The target was a bacterial 4a-hydroxytetrahydrobiopterin dehydratase.

Target sequence: MSTDTWEHSPAGLYKRFEFKDFDEAWAFMTKVAAVANRHNHHPRWENEWNVVYIWLITHESADTITSKDIELANAIDTIDV

Starting antibody Fv, with heavy (HC) and light (LC) chains each numbered sequentially: VH: QVQLQESGPGLVKPSETLSLTCTVSGFSISNGVWHWVRQAPGKGLEWLGVINSNGYTKYNTPFTSRLTISVDTSKNQFSLKLSSVTAADTAVYYCARVESFGFAHWGQGTLVTVSS VL: EIVLTQSPDFQSVTPKEKVTITCRASQSVVFFLHWYQQKPDQSPKLLIKHASTLHSGIPSRFSGSGSGTDFTLTINSLEAEDAATYYCQQDLSKPYTFGQGTKLEIK

The predicted pose of the binder on its target:
Amino acid sequence: MSTDTWEHSPAGLYKRFEFKDFDEAWAFMTKVAAVANRHNHHPRWENEWNVVYIWLITHESADTITSKDIELANAIDTIDV
Amino acid sequence: QVQLQESGPGLVKPSETLSLTCTVSGFSISNGVWHWVRQAPGKGLEWLGVINSNGYTKYNTPFTSRLTISVDTSKNQFSLKLSSVTAADTAVYYCARVESFGFAHWGQGTLVTVSS
Amino acid sequence: EIVLTQSPDFQSVTPKEKVTITCRASQSVVFFLHWYQQKPDQSPKLLIKHASTLHSGIPSRFSGSGSGTDFTLTINSLEAEDAATYYCQQDLSKPYTFGQGTKLEIK
């Protein structure tokens, strides 16, 4: 399992998601929120209309990318809308 | 238009491995998230698991030790293997895909009977 | 895991009747609740998505309502072709789950 479609950046694992419209973006974000709560690990994210930007980083590990970030990224990648 | 079609043996002996393939046409498998669902005769629908184009999977809890879902992008197919089958695994197996919310696309289903 | 419980399990109905099927979730699914119709020897067919949105090509006699834990599928004027088994399904969180089904038969 890999995060090949996620970029490594100083702000963590990063990915931009583009949807057909806001309804799809919001459904995606709502599913991400549920997954994040289940993993007890939450993203920094932004939404503009049909686009969602997600950053995953572990603050309690001195703001580094950890297995928690990788696991959450992979879970997010299985969300469909 | 996306079309899904299941294929594989209809009869499997107990303790052996059930193996099915879903062929996807009209859409690149690399751009989607793909599901398996099954239905025992006269019973309800049961979600088995999901795979994305990177090979990441999530399985329904009872199947985590027996189920493998995999993808073959060169053939535009994804597959299911369920090991150590019993009569309880007799079911119609469906592949499915979400489009614009909910499972909008289903294969026609294939019956797999587990019998000696 | 989120359990979906449908009611009733079975109903014998007369054409042109209004039919109501309920689905109750063991915890909130927000609006991530879908309804499917399945006829014998056929794949499930998506009817209603996100609790209340009619899927493309589905007749307007079908409607859905609810949010959170309590959801309803309504057929306002039943037609003979509506004899089928109906399932609710949630996809808020994995594992995705289905209700046990409601079978409608025509008298």
């Amino acid at each position: 399992m890999s995060t090949d479609t996620w970029e490594h950046s100083p702000a963590g694992l990063y990915k931009r998601f583009e949807f057909k419209d806001f309804d799809e973006a919001w459904a995606f974000m709502t599913k991400v929120a549920a997954v994040a709560n289940r993993h007890n690990h939450h993203p920094r994210w932004e939404n503009e209309w049909n686009v969602v930007y997600i950053w995953l980083i572990t603050h309690e590990s001195a703001d580094t990318i950890t297995s928690k970030d990788i696991e959450l990224a992979n879970a997010i990648d299985t969300i469909d809308v | 238009q996306v079309q899904l079609q299941e294929s594989g043996p209809g009869l499997v002996k107990p303790s052996e491995t059930l193996s099915l393939t879903c062929t996807v046409s009209g859409f690149s498998i690399s751009n989607g998230v793909w599901h398996w669902v099954r239905q025992a005769p006269g019973k309800g629908l049961e979600w088995l698991g999901v795979i994305n184009s990177n090979g990441y999977t999530k399985y329904n809890t009872p199947f985590t030790s027996r189920l493998t879902i995999s993808v073959d992008t060169s053939k535009n197919q994804f597959s299911l293997k369920l090991s150590s089958v019993t009569a309880a695994d007799t079911a119609v197996y469906y592949c499915a895909r979400v489009e614009s919310f909910g499972f909008a696309h289903w294969g026609q289903g294939t019956l797999v009977t587990v019998s000696s | 895991e989120i359990v979906l419980t449908q009611s009733p399990d079975f109903q014998s109905v007369t054409p042109k009747e209004k039919v109501t099927i309920t689905c109750r979730a063991s915890q909130s699914v927000v609006f991530f609740l879908h309804w499917y119709q399945q006829k014998p020897d056929q794949s499930p067919k998506l009817l209603i998505k996100h609790a209340s949105t009619l899927h493309s090509g589905i007749p307007s006699r079908f409607s859905g309502s609810g949010s959170g834990t309590d959801f309803t599928l309504t057929i306002n004027s039943l037609e003979a072709e509506d004899a089928a088994t109906y399932y609710c399904q949630q996809d808020l969180s994995k594992p995705y789950t289905f209700g046990q089904g409601t079978k409608l038969e025509i008298k």

All structures and binding outcomes here are computational predictions, and none came from an experiment.

## Mutant 1

With HC Val33Leu, engagement with the target was predicted to be severely impaired. In the parent, here the starting design, this CDR-H1 valine rested against target Asp80. Leucine kept the hydrophobic character while adding a carbon and moving the branch point outward. The mutant could not be placed reliably on the target, so its contacts offered no explanation.

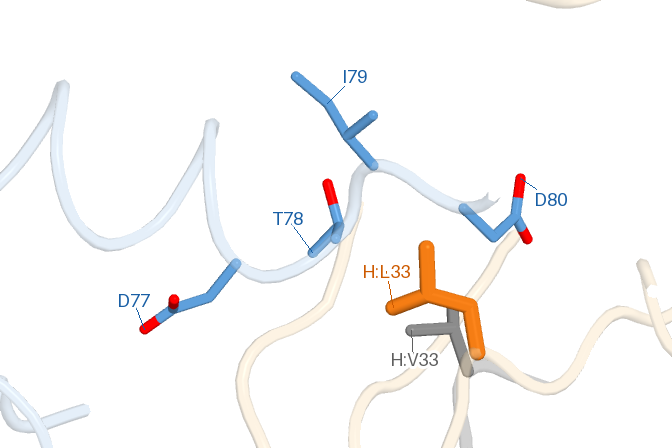
HC Val33Leu overlaid on the parent's pose, with the old side chain gray, the new one orange and target Asp77, Thr78, Ile79 and Asp80 blue. Dashes in these pictures mark polar contacts in a single prediction; the discussion ignores those that don't recur across predictions.

## Mutant 2

When HC Ser100Arg/Phe101Ala was made, modelled binding was much poorer. In CDR-H3, HC Ser100 had only grazed the target, whereas HC Phe101 had lain against target Asp23, Glu24, Ala27 and Val81. No dependable complex emerged. Removing that broad aromatic surface was a plausible cause, although the arginine's effect could not be separated from it.

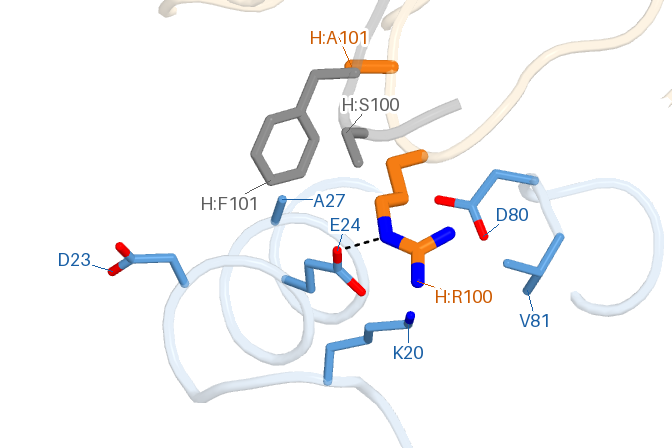
HC Ser100Arg/Phe101Ala with target Lys20, Asp23, Glu24, Ala27 and Val81.

## Mutant 3

HC Tyr56Lys/LC Phe31Arg sharply lowered predicted affinity. HC Tyr56, in CDR-H2, had packed against target Met1, Asn74 and Thr78, while LC Phe31, in CDR-L1, had just reached target Trp26. Both replacements exchanged a flat ring for a flexible, positively charged chain, which may have packed less well. The binding mode was uncertain, and neither change could be singled out.

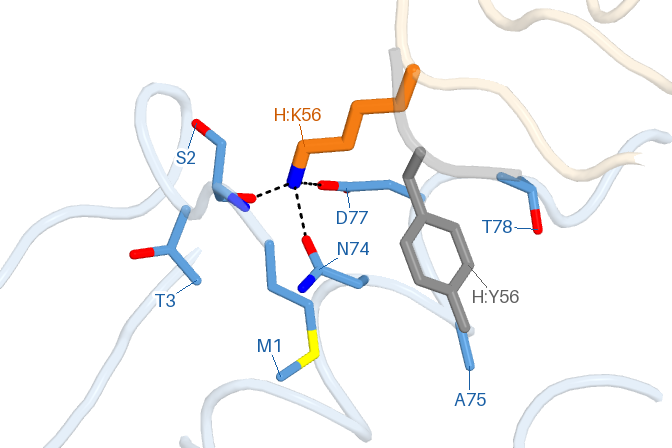
HC Tyr56Lys with target residues including Met1, Asn74 and Thr78.

## Mutant 4

Computed against the parent, HC Val98Arg/LC Lys94Leu was strongly negative for binding. HC Val98, in CDR-H3, had contacted target Asp80 and Val81. LC Lys94, in CDR-L3, had made a backbone hydrogen bond to target Arg38 and had both touched and hydrogen-bonded to target Thr78. Arginine could in principle have paired with target Asp80, but no reliable structure supported such a salt bridge.

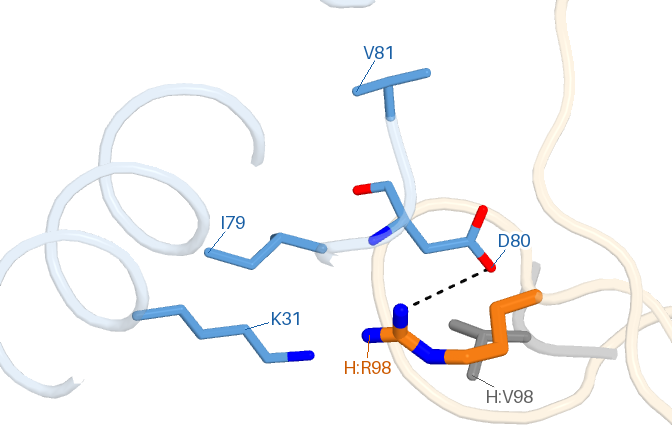
HC Val98Arg with target Lys31, Ile79, Asp80 and Val81.

## Mutant 5

With HC Val98Leu/LC Lys94Leu, engagement was predicted to be impaired, and the new contacts were unresolved. The loss was smaller than in mutant 4, which differed only at HC position 98. This suggested that the site beside target Asp80 and Val81 tolerated a moderate hydrophobic side chain better than a long, charged one.

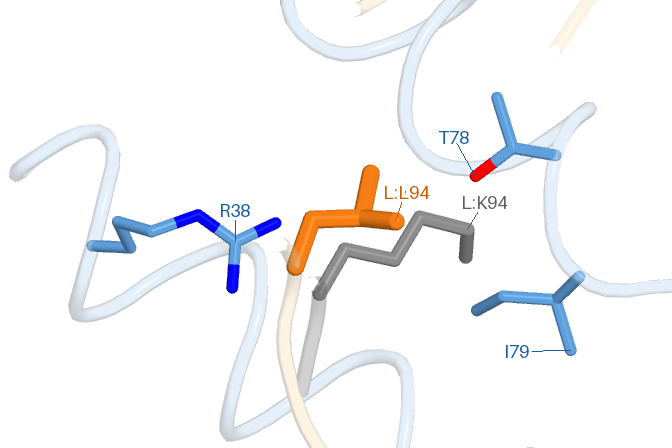
LC Lys94Leu with target Arg38, Thr78 and Ile79.

## Mutant 6

When HC Tyr56Arg was made alone, computed binding was poorer. The ring that had covered target Met1, Asn74 and Thr78 was gone, and the arginine had no trustworthy placement. Together with mutant 3, this suggested that a long cation was a poor match for these uncharged side chains.

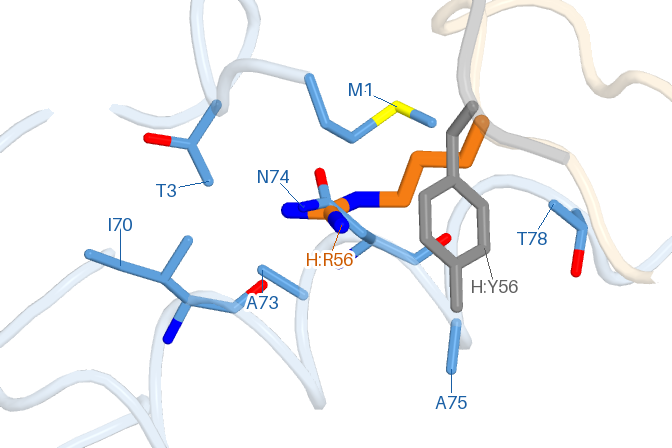
HC Tyr56Arg overlaid on the parent's pose, near target Met1, Asn74 and Thr78.

## Mutant 7

HC Asn54Phe/LC Leu92Phe greatly reduced predicted affinity. HC Asn54, in CDR-H2, had lightly touched target Thr5 and Asp77, and LC Leu92, in CDR-L3, had sat against Ala34 on a target helix. Either new ring may have been too bulky for its site, but without a well-defined complex this remained an inference.

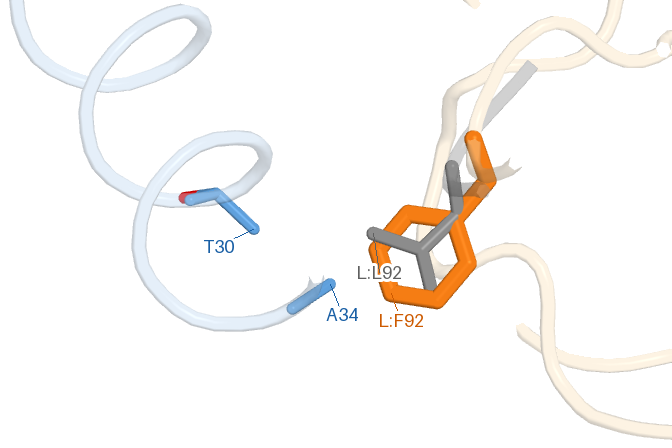
LC Leu92Phe with target Thr30 and Ala34.

## Mutant 8

Compared with the parent, HC Tyr56Ile/LC Lys94Leu was positive for computed binding. HC Ile56 retained the packing against target Asn74 and Thr78 and met target Ser2 in place of Met1. LC Leu94 gave up the hydrogen bonds to target Arg38 and Thr78 and only skimmed those residues. Elsewhere, HC Lys58 came against target Thr78, while LC Asp91 gained a backbone hydrogen bond to target Lys31 and no longer lay near the like charge of target Asp80.

A compact hydrophobic residue at HC position 56 may have allowed a better overall fit, although neither replacement was tested alone. Both were carried forward in the new parent.

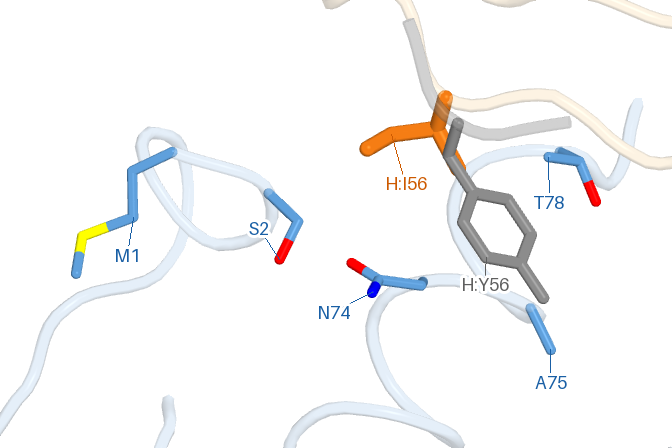
HC Tyr56Ile with target Met1, Ser2, Asn74 and Thr78.

## Mutant 9

With HC Val33Phe/Ile56Tyr, engagement was expected to be greatly weakened. The pair put a large ring where valine had met target Asp80 and restored the original tyrosine near target Asn74 and Thr78. No convincing bound arrangement was found. Crowding by the phenylalanine, loss of the isoleucine's fit, or both could have been responsible.

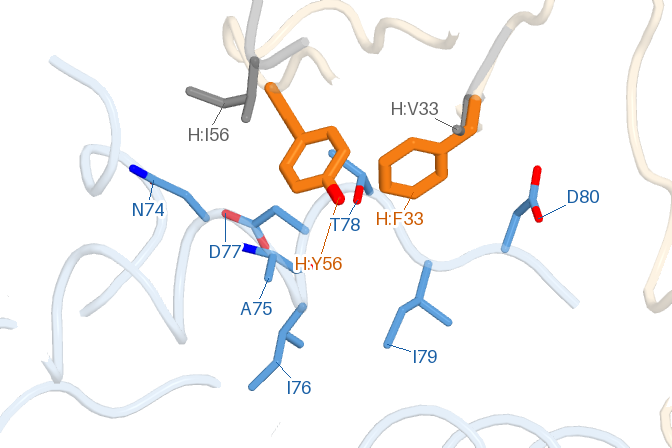
HC Val33Phe/Ile56Tyr overlaid on the parent's pose, near target Asn74, Thr78 and Asp80.

## Mutant 10

When HC Val33His/Val98Arg was introduced, predicted binding was far poorer. Both valines had packed against target Asp80, and both became larger and more polar. The mutant's contacts could not be assigned. As in mutant 4, offering this acidic residue a positive partner brought no evident benefit, possibly because shape mattered more than charge there.

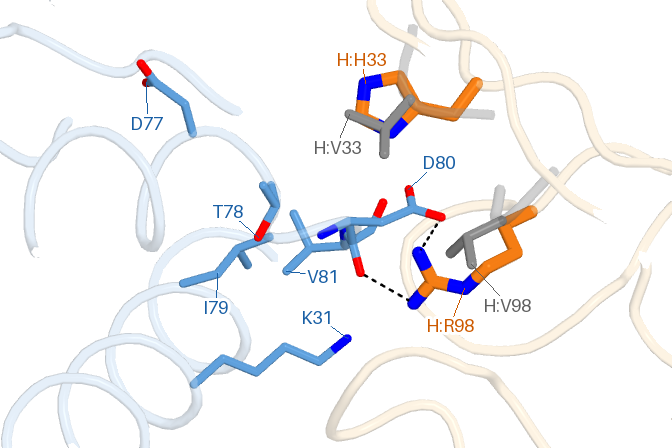
HC Val33His/Val98Arg with target Lys31, Thr78, Asp80 and Val81.

## Mutant 11

HC Val33Ile/His35Tyr lowered modelled affinity by a wide margin. These CDR-H1 residues had shared target Asp80, the valine through packing and the histidine through a hydrogen bond. Tyrosine can also donate a hydrogen bond, but its longer reach may have spoiled the geometry. The complex was poorly defined, and the isoleucine's contribution was unknown.

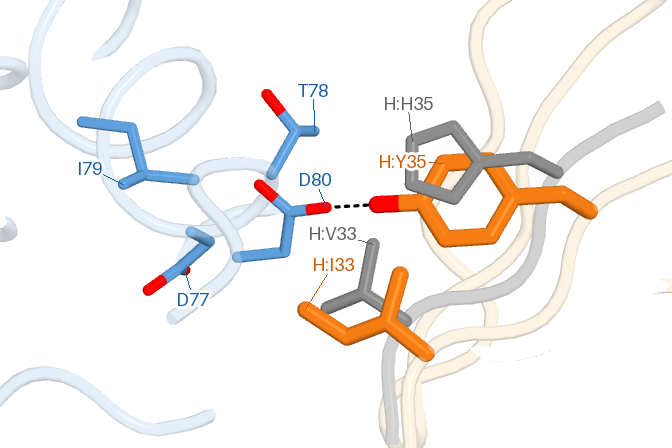
HC Val33Ile/His35Tyr with target Asp77, Thr78, Ile79 and Asp80.

## Mutant 12

Computed against the parent, HC Glu99Trp was positive for binding. This CDR-H3 position made only glancing contact with target Val81, both before and after. The one addition elsewhere was a renewed, presumably unfavorable approach of LC Asp91 to target Asp80, so the contacts did not explain the gain. Removing a negative charge near an acidic surface, or steadying the loop, may have helped. The replacement was kept in the parent.

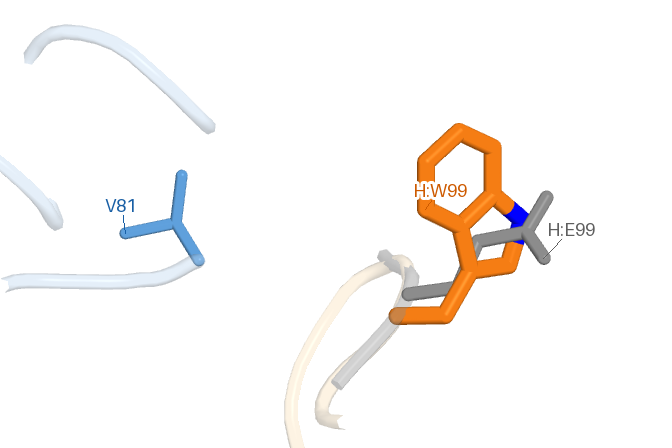
HC Glu99Trp with target Val81.

## Mutant 13

With HC Asn52Ser/LC Asp91Glu, engagement was predicted to be badly impaired. HC Asn52, in CDR-H2, had hydrogen-bonded to the backbone of target Asp77. LC Asp91, in CDR-L3, had held target Lys31 through a salt bridge and a backbone hydrogen bond. Although chemically conservative, the replacements shortened one side chain and lengthened the other, which could have disrupted these distance-sensitive bonds. No reliable model showed which mattered.

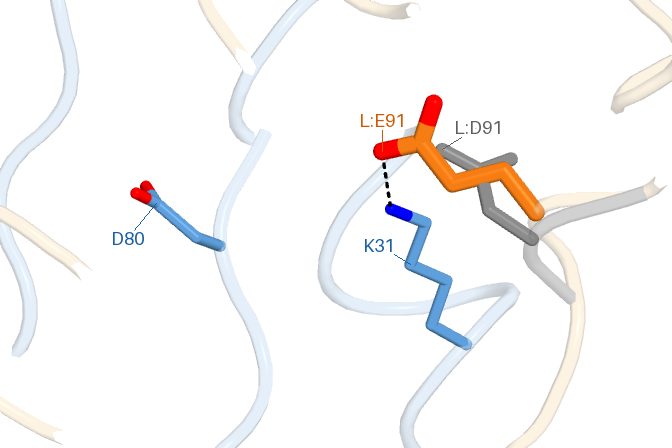
LC Asp91Glu with target Lys31 and Asp80.

## Mutant 14

When HC Val33Leu was made in the updated parent, computed binding was much poorer. The valine had still rested against target Asp80, and the leucine's contacts were again indeterminate. The three replacements acquired since mutant 1 were therefore not enough to make leucine favorable here.

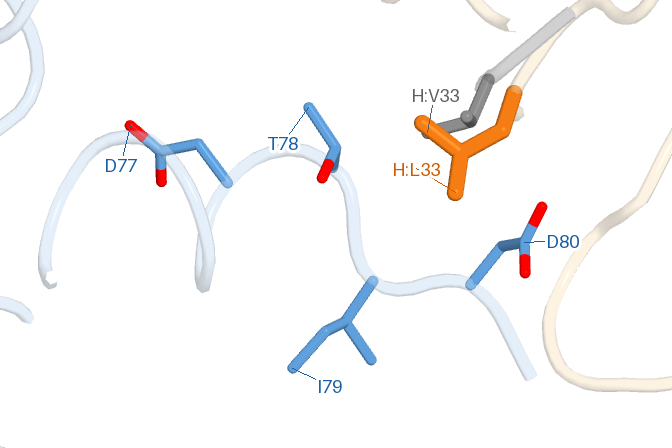
HC Val33Leu overlaid on the parent's pose, near target Asp77, Thr78, Ile79 and Asp80.

## Mutant 15

HC Ser100Ile/Phe101Val steeply reduced predicted affinity and left the binding mode uncertain. HC Ser100 had merely brushed target Lys20 and Val81, while HC Phe101 had spanned target Asp23, Glu24, Ala27 and Val81. Valine was hydrophobic but probably too small to bridge this helix and loop. That reading agreed with mutant 2, although both mutants also altered the neighboring serine.

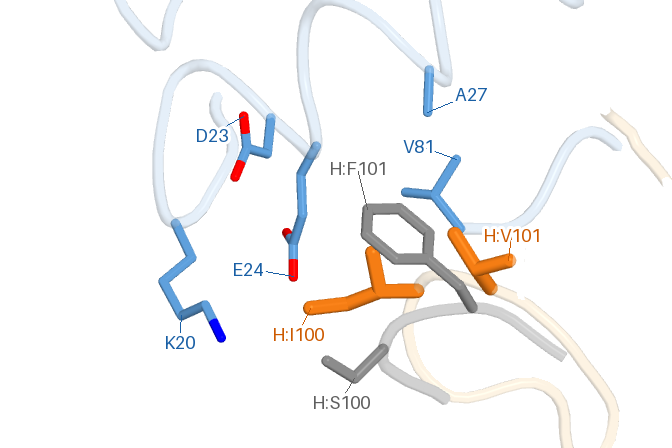
HC Ser100Ile/Phe101Val overlaid on the parent's pose, near target Lys20, Asp23, Glu24, Ala27 and Val81.

## Mutant 16

Relative to the parent, HC Ile56Lys was strongly negative for modelled binding. Isoleucine had fitted against target Ser2, Asn74 and Thr78, whereas the lysine mutant could not be positioned with confidence. This single replacement reinforced the inference from mutants 3 and 6 that the patch preferred uncharged packing to a flexible cation.

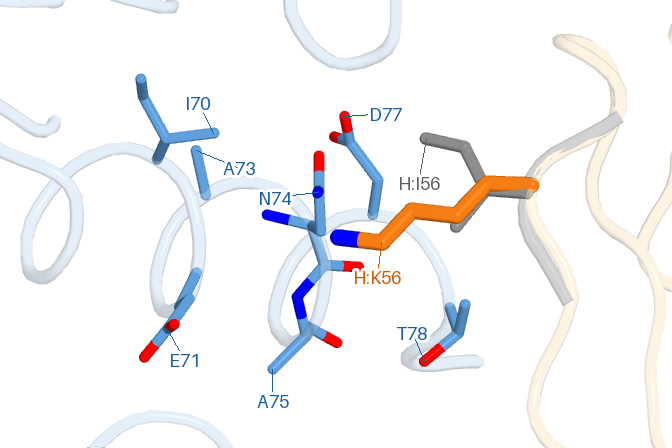
HC Ile56Lys overlaid on the parent's pose, near target Asn74, Asp77 and Thr78.

## Mutant 17

With HC Val33Leu/Lys58Asn, engagement was predicted to be greatly enhanced. HC Leu33 kept the contact with target Asp80 and also reached target Thr78. In CDR-H2, HC Asn58 lay against that same threonine, as the lysine had. LC Asp91 was no longer close to the like charge of target Asp80, although LC Tyr96 lost its hydrogen bond to that residue.

Leucine alone had been strongly unfavorable in this same parent in mutant 14, so the asparagine accounted for the difference between the two mutants. A shorter, neutral neighbor at target Thr78 may have let the leucine settle there. HC Lys58Asn was not tested alone, leaving open whether the leucine added any benefit. Both replacements entered the parent.

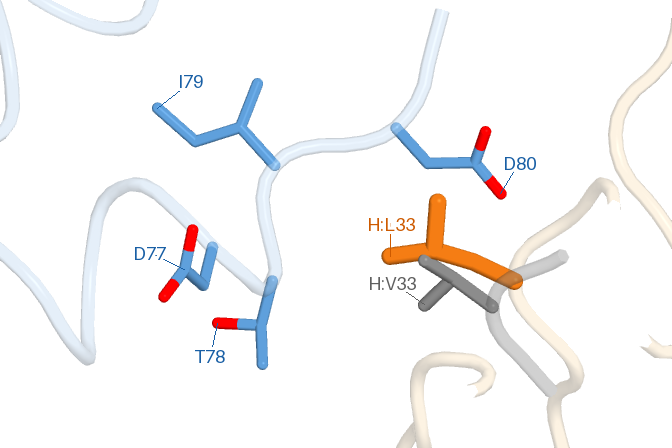
HC Val33Leu with target Asp77, Thr78, Ile79 and Asp80.

## Mutant 18

When HC Phe101Trp/LC Leu92Ser was made, expected binding was far poorer. HC Trp101 contacted target Asp23, Glu24, Ala27 and Val81, just as phenylalanine had, but HC Val98 lost its contact with target Val81. LC Leu92 had packed against target Lys31 and Ala34, whereas serine only grazed the lysine. Lost hydrophobic cover on the helix, displacement by the larger ring, or both may have caused the decline. The parent was retained.

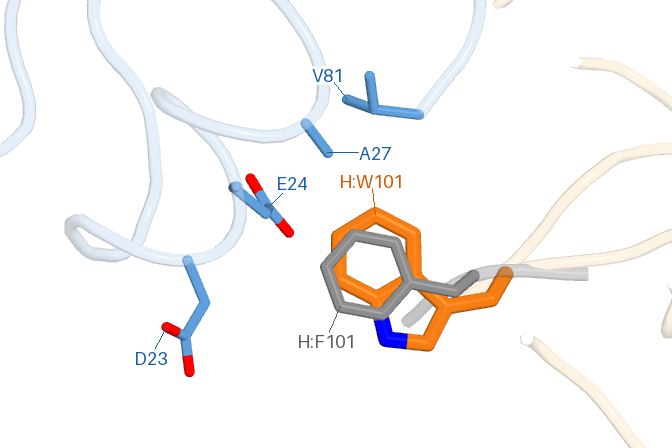
HC Phe101Trp with target Asp23, Glu24, Ala27 and Val81.

## Final design and target preferences

Mutant 17 was the best design overall, with far better predicted binding than the start. It carried HC Val33Leu/Tyr56Ile/Lys58Asn/Glu99Trp and LC Lys94Leu.

Final sequence: VH: QVQLQESGPGLVKPSETLSLTCTVSGFSISNGLWHWVRQAPGKGLEWLGVINSNGITNYNTPFTSRLTISVDTSKNQFSLKLSSVTAADTAVYYCARVWSFGFAHWGQGTLVTVSS VL: EIVLTQSPDFQSVTPKEKVTITCRASQSVVFFLHWYQQKPDQSPKLLIKHASTLHSGIPSRFSGSGSGTDFTLTINSLEAEDAATYYCQQDLSLPYTFGQGTKLEIK

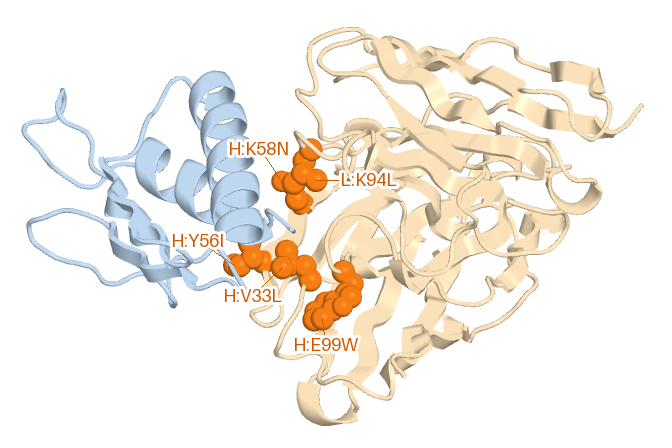
The whole final complex, with the target pale blue, the binder pale orange and side chains that differ from the start as orange spheres.

The predictions favored aliphatic packing and well-placed hydrogen bonds around the target's C-terminal stretch. HC Leu33 and Val98 flanked target Asp80, HC His35 hydrogen-bonded to it, and HC Asn52 bonded to the backbone of target Asp77. Uncharged HC Leu33, Val50, Ile56 and Asn58 surrounded target Thr78, with the leucine favored only alongside HC Asn58. Tryptophan was preferred to glutamate at HC position 99 despite little direct contact, and the hydrogen bonds of LC Lys94 appeared dispensable when HC Ile56 was present.

Along the target helix from Asp23 to Ala34, the favored designs kept aromatic rings at HC Phe101 and LC Phe32, the latter lying against target Ala27, Thr30 and Lys31 and never varied. They also kept the salt bridge from LC Asp91 to target Lys31 and the hydrophobic contact of LC Leu92 with target Ala34.

The predictions argued against lysine or arginine at HC position 56. On the weaker evidence of paired replacements, they also disfavored rings at HC position 33, arginine at HC position 98, and resizing HC His35, HC Asn52, HC Phe101, LC Asp91 or LC Leu92.